Substitutions in an antibody against a CHC2 zinc finger protein

The target was a CHC2 zinc finger domain-containing protein from Mucilaginibacter, possibly a single domain of it.

Target sequence: MTILAGVITANFYMSVTSSNLVNLAAKYMILKESRRSLRGQCPFHEDAGESLMISPDKNIFKCFGCGKEGGPAEFKFAIEQLNKA

Starting antibody Fv (heavy chain H: and light chain L:, each numbered sequentially): VH: QVQLTESGPGLVAPSQSLSITCTVSGFSLKDDLIHWVRQPPGKGLEWLVVIFIFGRTNYNSALKSRLSISKDNSKSQVFLKMNSLQTDDTAMYYCARGPAMDYWGQGTTLTVSS VL: DIELTQSPATLSVTPGDSVSLSCRASQSVFTFLHWYQQKSHESPRLLIKYASQLESGIPSRFSGSGSGTDFTLSINSVETEDFGMYFCQQSGYSSFTFGGGTKLEIK

The two are predicted to dock like this:
Amino acid sequence: MTILAGVITANFYMSVTSSNLVNLAAKYMILKESRRSLRGQCPFHEDAGESLMISPDKNIFKCFGCGKEGGPAEFKFAIEQLNKA
Amino acid sequence: QVQLTESGPGLVAPSQSLSITCTVSGFSLKDDLIHWVRQPPGKGLEWLVVIFIFGRTNYNSALKSRLSISKDNSKSQVFLKMNSLQTDDTAMYYCARGPAMDYWGQGTTLTVSS
Amino acid sequence: DIELTQSPATLSVTPGDSVSLSCRASQSVFTFLHWYQQKSHESPRLLIKYASQLESGIPSRFSGSGSGTDFTLSINSVETEDFGMYFCQQSGYSSFTFGGGTKLEIK
Repeated sequence: MTILAGVITANFYMSVTSSNLVNLAAKYMILKESRRSLRGQCPFHEDAGESLMISPDKNIFKCFGCGKEGGPAEFKFAIEQLNKA
Repeated sequence: QVQLTESGPGLVAPSQSLSITCTVSGFSLKDDLIHWVRQPPGKGLEWLVVIFIFGRTNYNSALKSRLSISKDNSKSQVFLKMNSLQTDDTAMYYCARGPAMDYWGQGTTLTVSS
Repeated sequence: DIELTQSPATLSVTPGDSVSLSCRASQSVFTFLHWYQQKSHESPRLLIKYASQLESGIPSRFSGSGSGTDFTLSINSVETEDFGMYFCQQSGYSSFTFGGGTKLEIK
């Protein structure tokens, strides 16, 4: 039981520290722990709240405000579309 | 070679304003965020403000009413303004890159004295 | 407001000793905790990012551990060049708060 719980906890921490998406997103937004996910103010729209979530263990994001979602490639694509200035 | 260089007035009288500039090279302000951090003589580090790549900002809540930050990506410059200076604003002022502050400037000293 | 409390304030050691520096957060910052070294008259230098990731170019005698509220910077076999100030800093909230620092000095 203790061994299993330790494995689950270690797996989540490893997924956050090695996540391409988390490292990328941290350059654009503050990420806060919220249960087993990270949450923050979406960089892709005028977000009055903390509508963007990242699942580090799945390496995916979803904004419940603007609907953008995907992995690191989709995040980078959304950044590039927004940064066309 | 990533570099950050702070420049400022050096000596300022109380009640005046500070304007300091961080000039960056070896990377683009379109690719990373910038912090301002200060250190009073013989004391610790105090985070002041961040400007994110797309221009969103977060300020130290105790200093928010006196601080503003802006940048000009085409000039590779980040600007810090602080109003209503007092003697306890005397410090070394640094700019630093990235969420984990992997590069720092050499700092510029501000002395607030009458 | 997230407070980071570093202990001890001063740590006196002999070169060759192994040491641990503590940083405690008033609320969970998850793994968003970074460690810096600052030598006299120098700018801070990043040592460890995201609790445990060693920055490129930093000697392997430095390591970081912890998550949530309790974090540790370890130096295995302190060298004379390691004396100076050590700061922790969090990036898990709307601010980027620093701890008060630990001075590592020669005994």

All structures and all effects of sequence changes described here were computationally predicted, not measured.

1. Predicted binding after L:p.Gly92Phe deteriorated sharply. L:Gly92, in CDR-L3, had only grazed target Ile30, Leu31 and Lys32, and with phenylalanine the complex could not be modeled reliably. Glycine takes little space and permits unusual backbone angles, so the ring may have crowded the target or strained the loop. The starting design was retained.

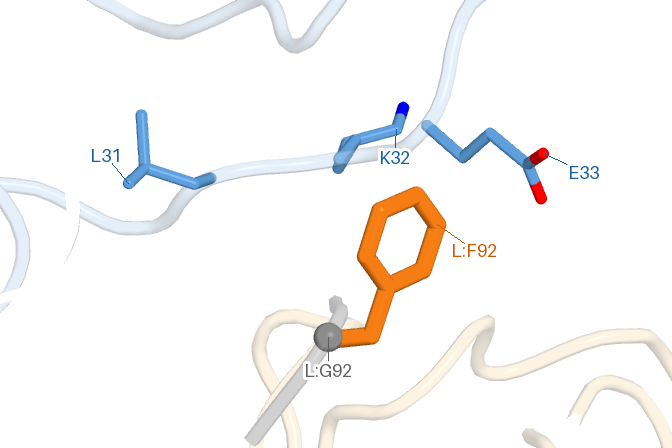
L:p.Gly92Phe, laid onto the earlier design's pose, near target Leu31, Lys32 and Glu33, with the old side chain gray, the new one orange and target residues blue. Each close-up shows one of several predicted models, with close polar atoms joined by dashes; the text counts only contacts that most of the models share.

2. The modeled complex suggested that H:p.Phe54Ile tightened binding relative to the starting design. In CDR-H2, the phenylalanine had rested against target Tyr28, Ile79 and Leu82. Isoleucine kept Tyr28 and exchanged the other two for Pro43, so a compact, branched hydrocarbon apparently fitted this nonpolar patch better than a ring. This variant became the best design so far.

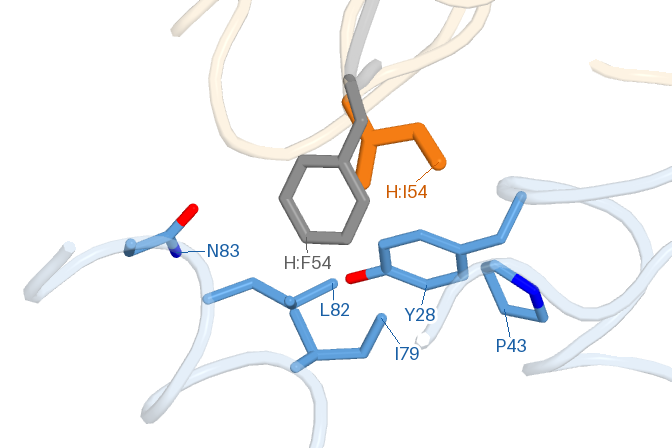
H:p.Phe54Ile with target Tyr28, Pro43, Ile79 and Leu82.

3. The H:p.Phe52Ile substitution greatly decreased the binder's predicted affinity. H:Phe52, also in CDR-H2, had lain across target Tyr28, Met29 and Ile30, where a helix gives way to a loop. Isoleucine yielded no trustworthy arrangement of the complex. Although hydrophobic, it probably could not reproduce the ring's broad, flat surface, and phenylalanine stayed.

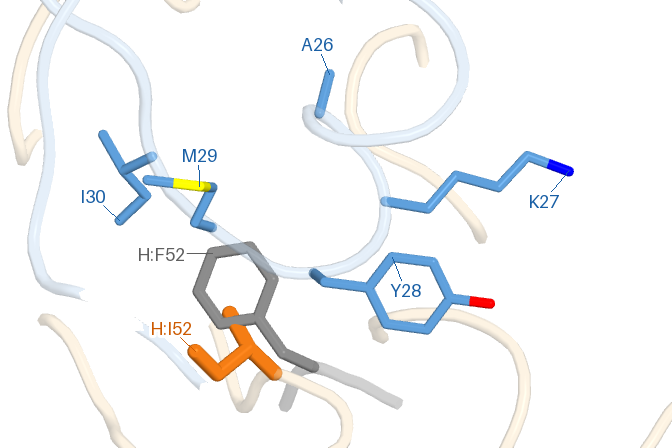
H:p.Phe52Ile with target Tyr28, Met29 and Ile30.

4. Binding after H:p.Pro99Asp was predicted to deteriorate severely. The CDR-H3 proline had sat against target Ala26 and Lys27, and the variant could not be placed on the target with confidence. An aspartate near a lysine might look attractive, but it probably put a charge into a close nonpolar contact while removing proline's restraint on the loop. The substitution was discarded.

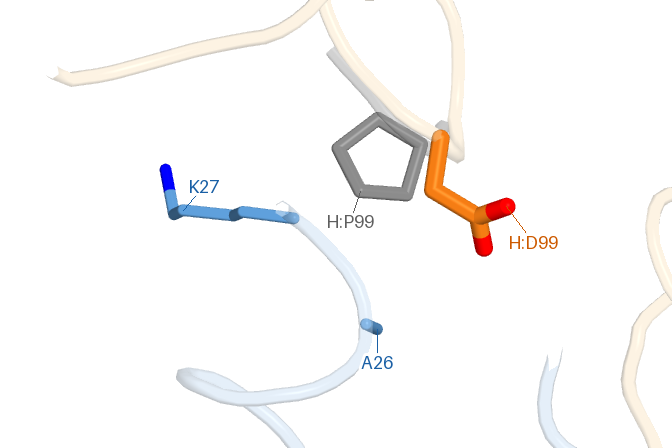
H:p.Pro99Asp with target Ala26 and Lys27.

5. Modeling indicated that H:p.Arg56Pro loosened binding greatly compared with the best design so far. From CDR-H2, the arginine had hydrogen-bonded to the backbone of target Gln41 and Cys42 and leaned on Gln41. Proline made no consistent contact. It cannot donate hydrogen bonds, and its ring may also have distorted the binder's loop, so arginine was kept.

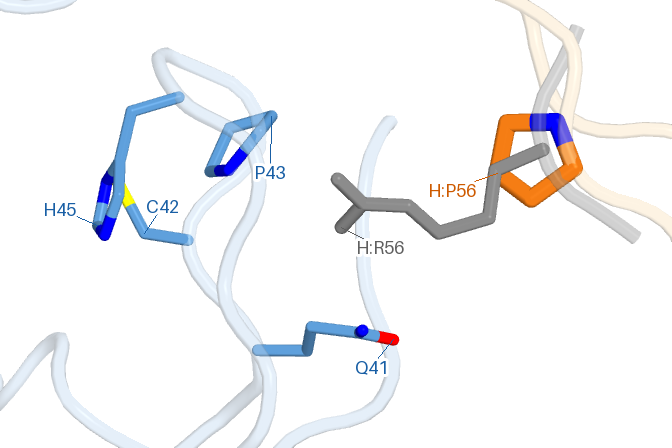
H:p.Arg56Pro with target Gln41, Cys42, Pro43 and His45.

6. Within the binder, H:p.Phe52Val markedly lowered the expected affinity. The ring's contacts with target Tyr28, Met29 and Ile30 gave way to an uncertain model of the complex. Valine is branched next to the backbone like isoleucine and is smaller still, so it presumably covered too little of this surface. It was not adopted.

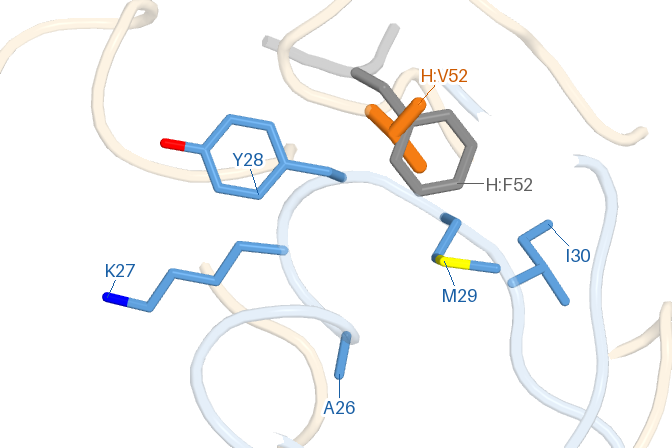
H:p.Phe52Val with target Tyr28, Met29 and Ile30.

7. Computed binding after H:p.Phe52Tyr deteriorated steeply. Tyrosine preserved the ring that had met target Tyr28, Met29 and Ile30, yet no dependable binding orientation emerged. Aromatic character alone was therefore insufficient. The added hydroxyl may have lacked room or a hydrogen-bonding partner, and phenylalanine again remained.

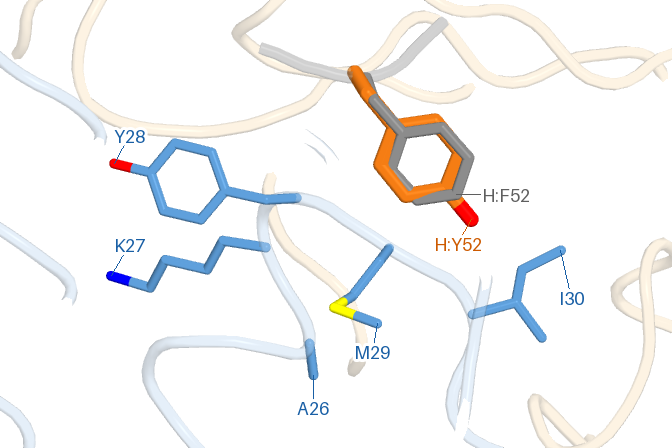
H:p.Phe52Tyr with target Tyr28, Met29 and Ile30.

8. The model suggested that H:p.Phe52Leu loosened binding, though less drastically than the earlier replacements here. Leucine only brushed target Tyr28 and Met29 and missed Ile30, while H:Ile54 lost its packing on Tyr28. A new hydrogen bond from L:Ser28 to target Glu33 and a contact between L:Phe32 and target Val22 did not compensate. Leucine, branching farther from the backbone, seemed a partial mimic of the ring, and it was set aside.

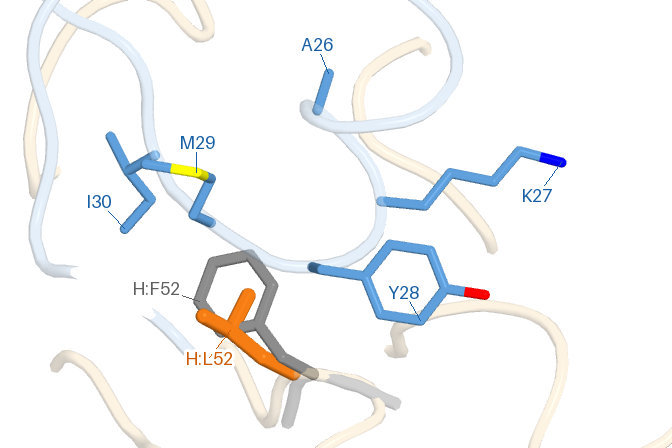
H:p.Phe52Leu with target Tyr28, Met29 and Ile30.

9. The H:p.Ile54Val substitution decreased predicted affinity. Isoleucine had fitted against target Tyr28 and Pro43, whereas valine, one carbon smaller, made only glancing contact with these and with Ile79 and Leu82. Taken with the phenylalanine result, this suggested a preference for a nonpolar side chain of intermediate size. Isoleucine was retained.

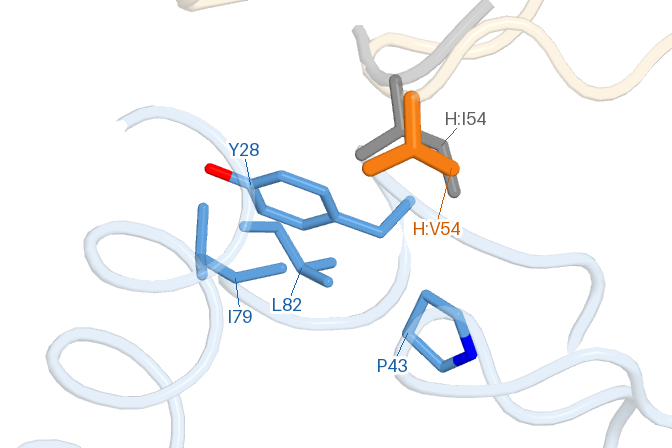
H:p.Ile54Val with target Tyr28, Pro43, Ile79 and Leu82.

10. Modeled binding after H:p.Ile53Tyr deteriorated greatly. This CDR-H2 isoleucine had packed against target Lys27 and Tyr28. Tyrosine kept Tyr28, reached Ile79 and Asn83 and hydrogen-bonded to Asn83, but it gave up Lys27, and neighboring H:Ile54 lost its hold on Tyr28. The larger residue probably pushed the loop off its seat on the helix, a cost the new contacts did not repay. The variant was dropped.

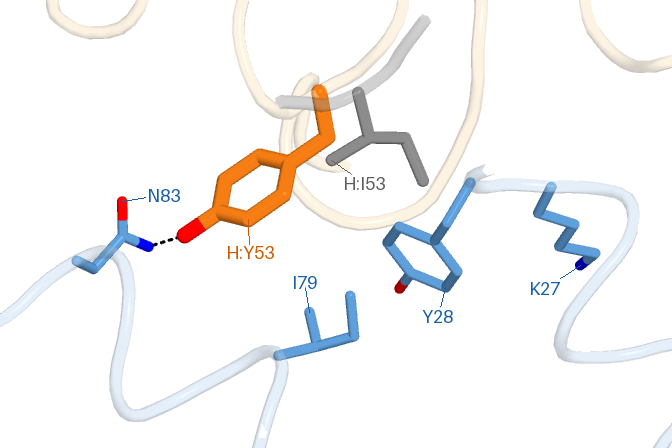
H:p.Ile53Tyr with target Lys27, Tyr28, Ile79 and Asn83.

11. The predicted complex indicated that H:p.Arg56Ser loosened binding. Serine merely skimmed target Tyr28, and arginine's hydrogen bonds to the backbone of target Gln41 and Cys42 disappeared. Serine can donate a hydrogen bond but was presumably too short to reach that loop. The loss was smaller than with proline, perhaps because serine constrains the backbone less. Arginine stayed in place.

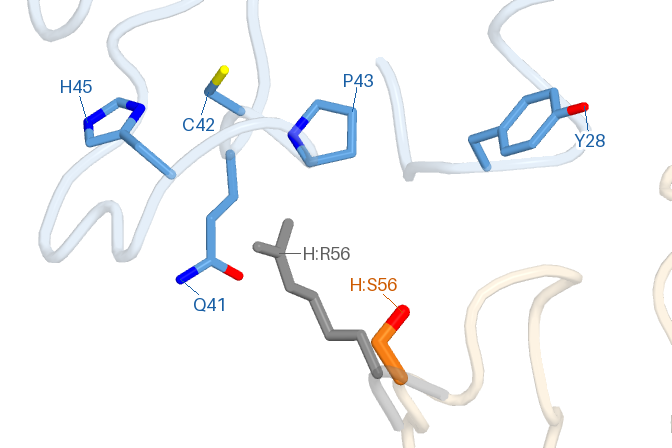
H:p.Arg56Ser with target Tyr28, Gln41 and Cys42.

12. The L:p.Thr31Phe substitution increased the binder's computed affinity. In the best design so far, this CDR-L1 threonine had made only faint contact with target Tyr13 and Val16. Phenylalanine packed against Tyr13, probably burying nonpolar surface that the small, polar threonine had left uncovered. The substitution was carried forward alongside H:p.Phe54Ile.

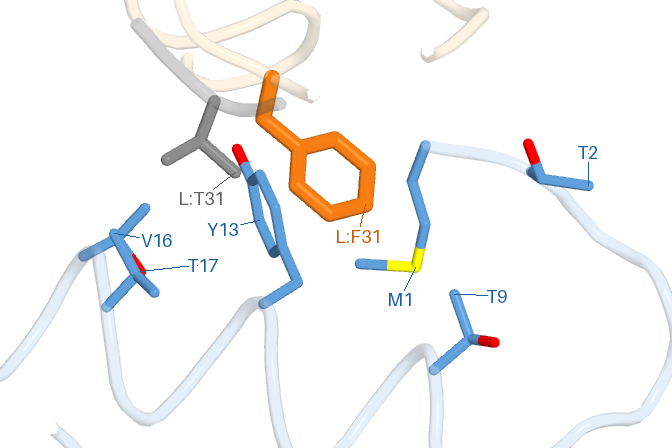
L:p.Thr31Phe with target Tyr13, Val16 and Thr17.

13. Binding after L:p.Phe30Leu was predicted to deteriorate sharply. At this CDR-L1 position, phenylalanine and leucine both lay against target Phe12 and Glu33, so the contacts did not explain the loss. The ring's greater area or rigidity may have mattered. L:Phe30 was kept.

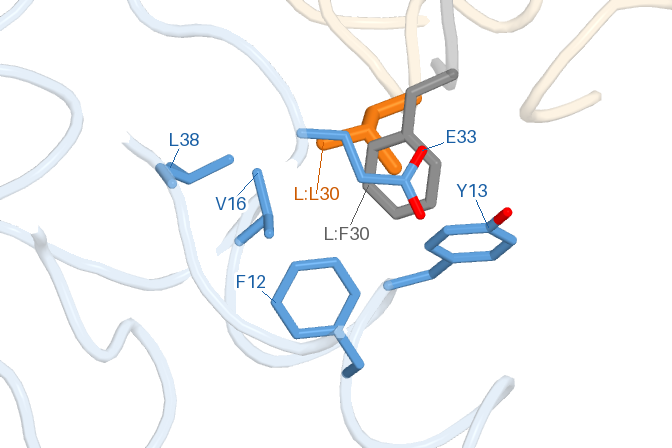
L:p.Phe30Leu with target Phe12, Glu33 and Leu38.

14. Modeling suggested that H:p.Phe52Thr greatly loosened binding. Where phenylalanine had spanned target Tyr28, Met29 and Ile30, threonine left the complex without a reliable structure. It combines valine's short, branched shape with a hydroxyl, and both probably suited this largely nonpolar surface poorly. The best design so far was unchanged.

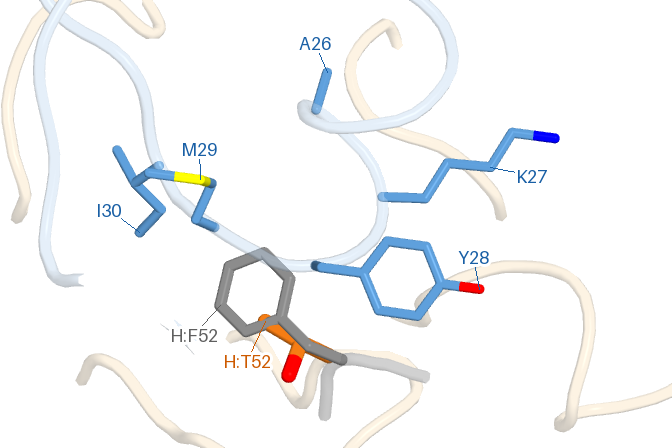
H:p.Phe52Thr with target Tyr28, Met29 and Ile30.

15. Within the binder, L:p.Phe32Leu raised the predicted affinity. The CDR-L1 phenylalanine had pressed against target Leu31 and Leu38, whereas leucine touched these and Val22 only lightly. The gains appeared nearby: L:Ser28 formed a hydrogen bond to target Glu33, and L:Phe30 picked up target Arg36 and Leu38. Removing bulk may have let the whole loop settle more favorably. This variant became the best design so far.

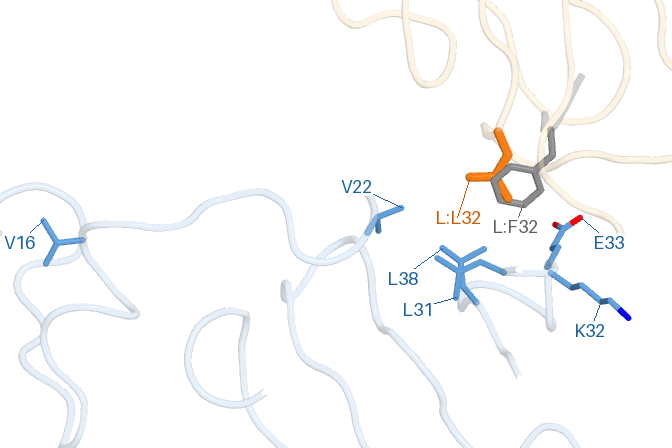
L:p.Phe32Leu with target Val22, Leu31, Glu33 and Leu38.

16. Expected binding after L:p.Gln53Leu remained comparable. The CDR-L2 glutamine had no persistent contact in the best design so far. Leucine reached target Met14 and Ser15, and H:Phe52 gained a contact with target Lys27, but these brought no clear benefit, perhaps because position 53 lay at the margin of the interface. Glutamine was retained.

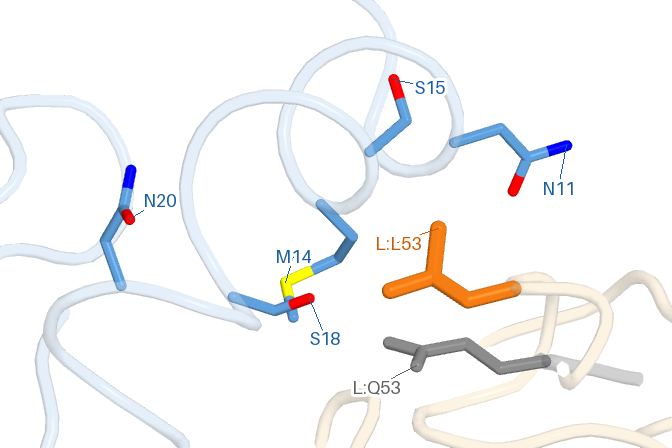
L:p.Gln53Leu with target Met14 and Ser15.

The best design overall carried H:p.Phe54Ile, L:p.Thr31Phe and L:p.Phe32Leu. Its interface was modeled with confidence, and it was predicted to bind far better than the starting design.

Final sequence: VH: QVQLTESGPGLVAPSQSLSITCTVSGFSLKDDLIHWVRQPPGKGLEWLVVIFIIGRTNYNSALKSRLSISKDNSKSQVFLKMNSLQTDDTAMYYCARGPAMDYWGQGTTLTVSS VL: DIELTQSPATLSVTPGDSVSLSCRASQSVFFLLHWYQQKSHESPRLLIKYASQLESGIPSRFSGSGSGTDFTLSINSVETEDFGMYFCQQSGYSSFTFGGGTKLEIK

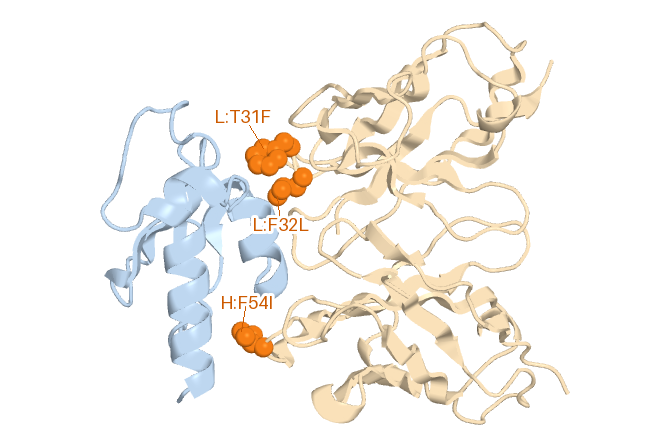
The whole final complex, with the target pale blue, the binder pale orange and the side chains that differ from the start as orange spheres.

The predictions favored a closely fitted heavy chain around target residues 26 to 30. They called for phenylalanine at H:52 across Tyr28, Met29 and Ile30, isoleucine at H:53 against Lys27 and Tyr28, isoleucine at H:54 against Tyr28 and Pro43, and proline at H:99 against Ala26 and Lys27. At H:56 they favored arginine, a long hydrogen-bond donor that reached the backbone of target Gln41 and Cys42. The final model also showed a salt bridge from H:Asp32 to target Lys27, a hydrogen bond from L:Tyr50 to target Asn23, and H:Asn58 and L:Phe96 against target Ile30, although these binder positions were never varied.

In CDR-L1, the predictions favored rings at L:30 and L:31 followed by a smaller leucine at L:32. L:Phe30 ended against target Glu33, Arg36 and Leu38, beside the hydrogen bond from L:Ser28 to Glu33. L:Phe31 ended against target Val22 and Pro56 instead of Tyr13, so its exact partner was less certain than its benefit.

The predictions disfavored large rings at L:92 and H:53, aspartate at H:99, shorter side chains at H:56, valine at H:54, leucine at L:30, and every replacement tried at H:52, even tyrosine. Overall, they favored side chains that fitted their site and preserved their neighbors' contacts over those that simply added contacts of their own.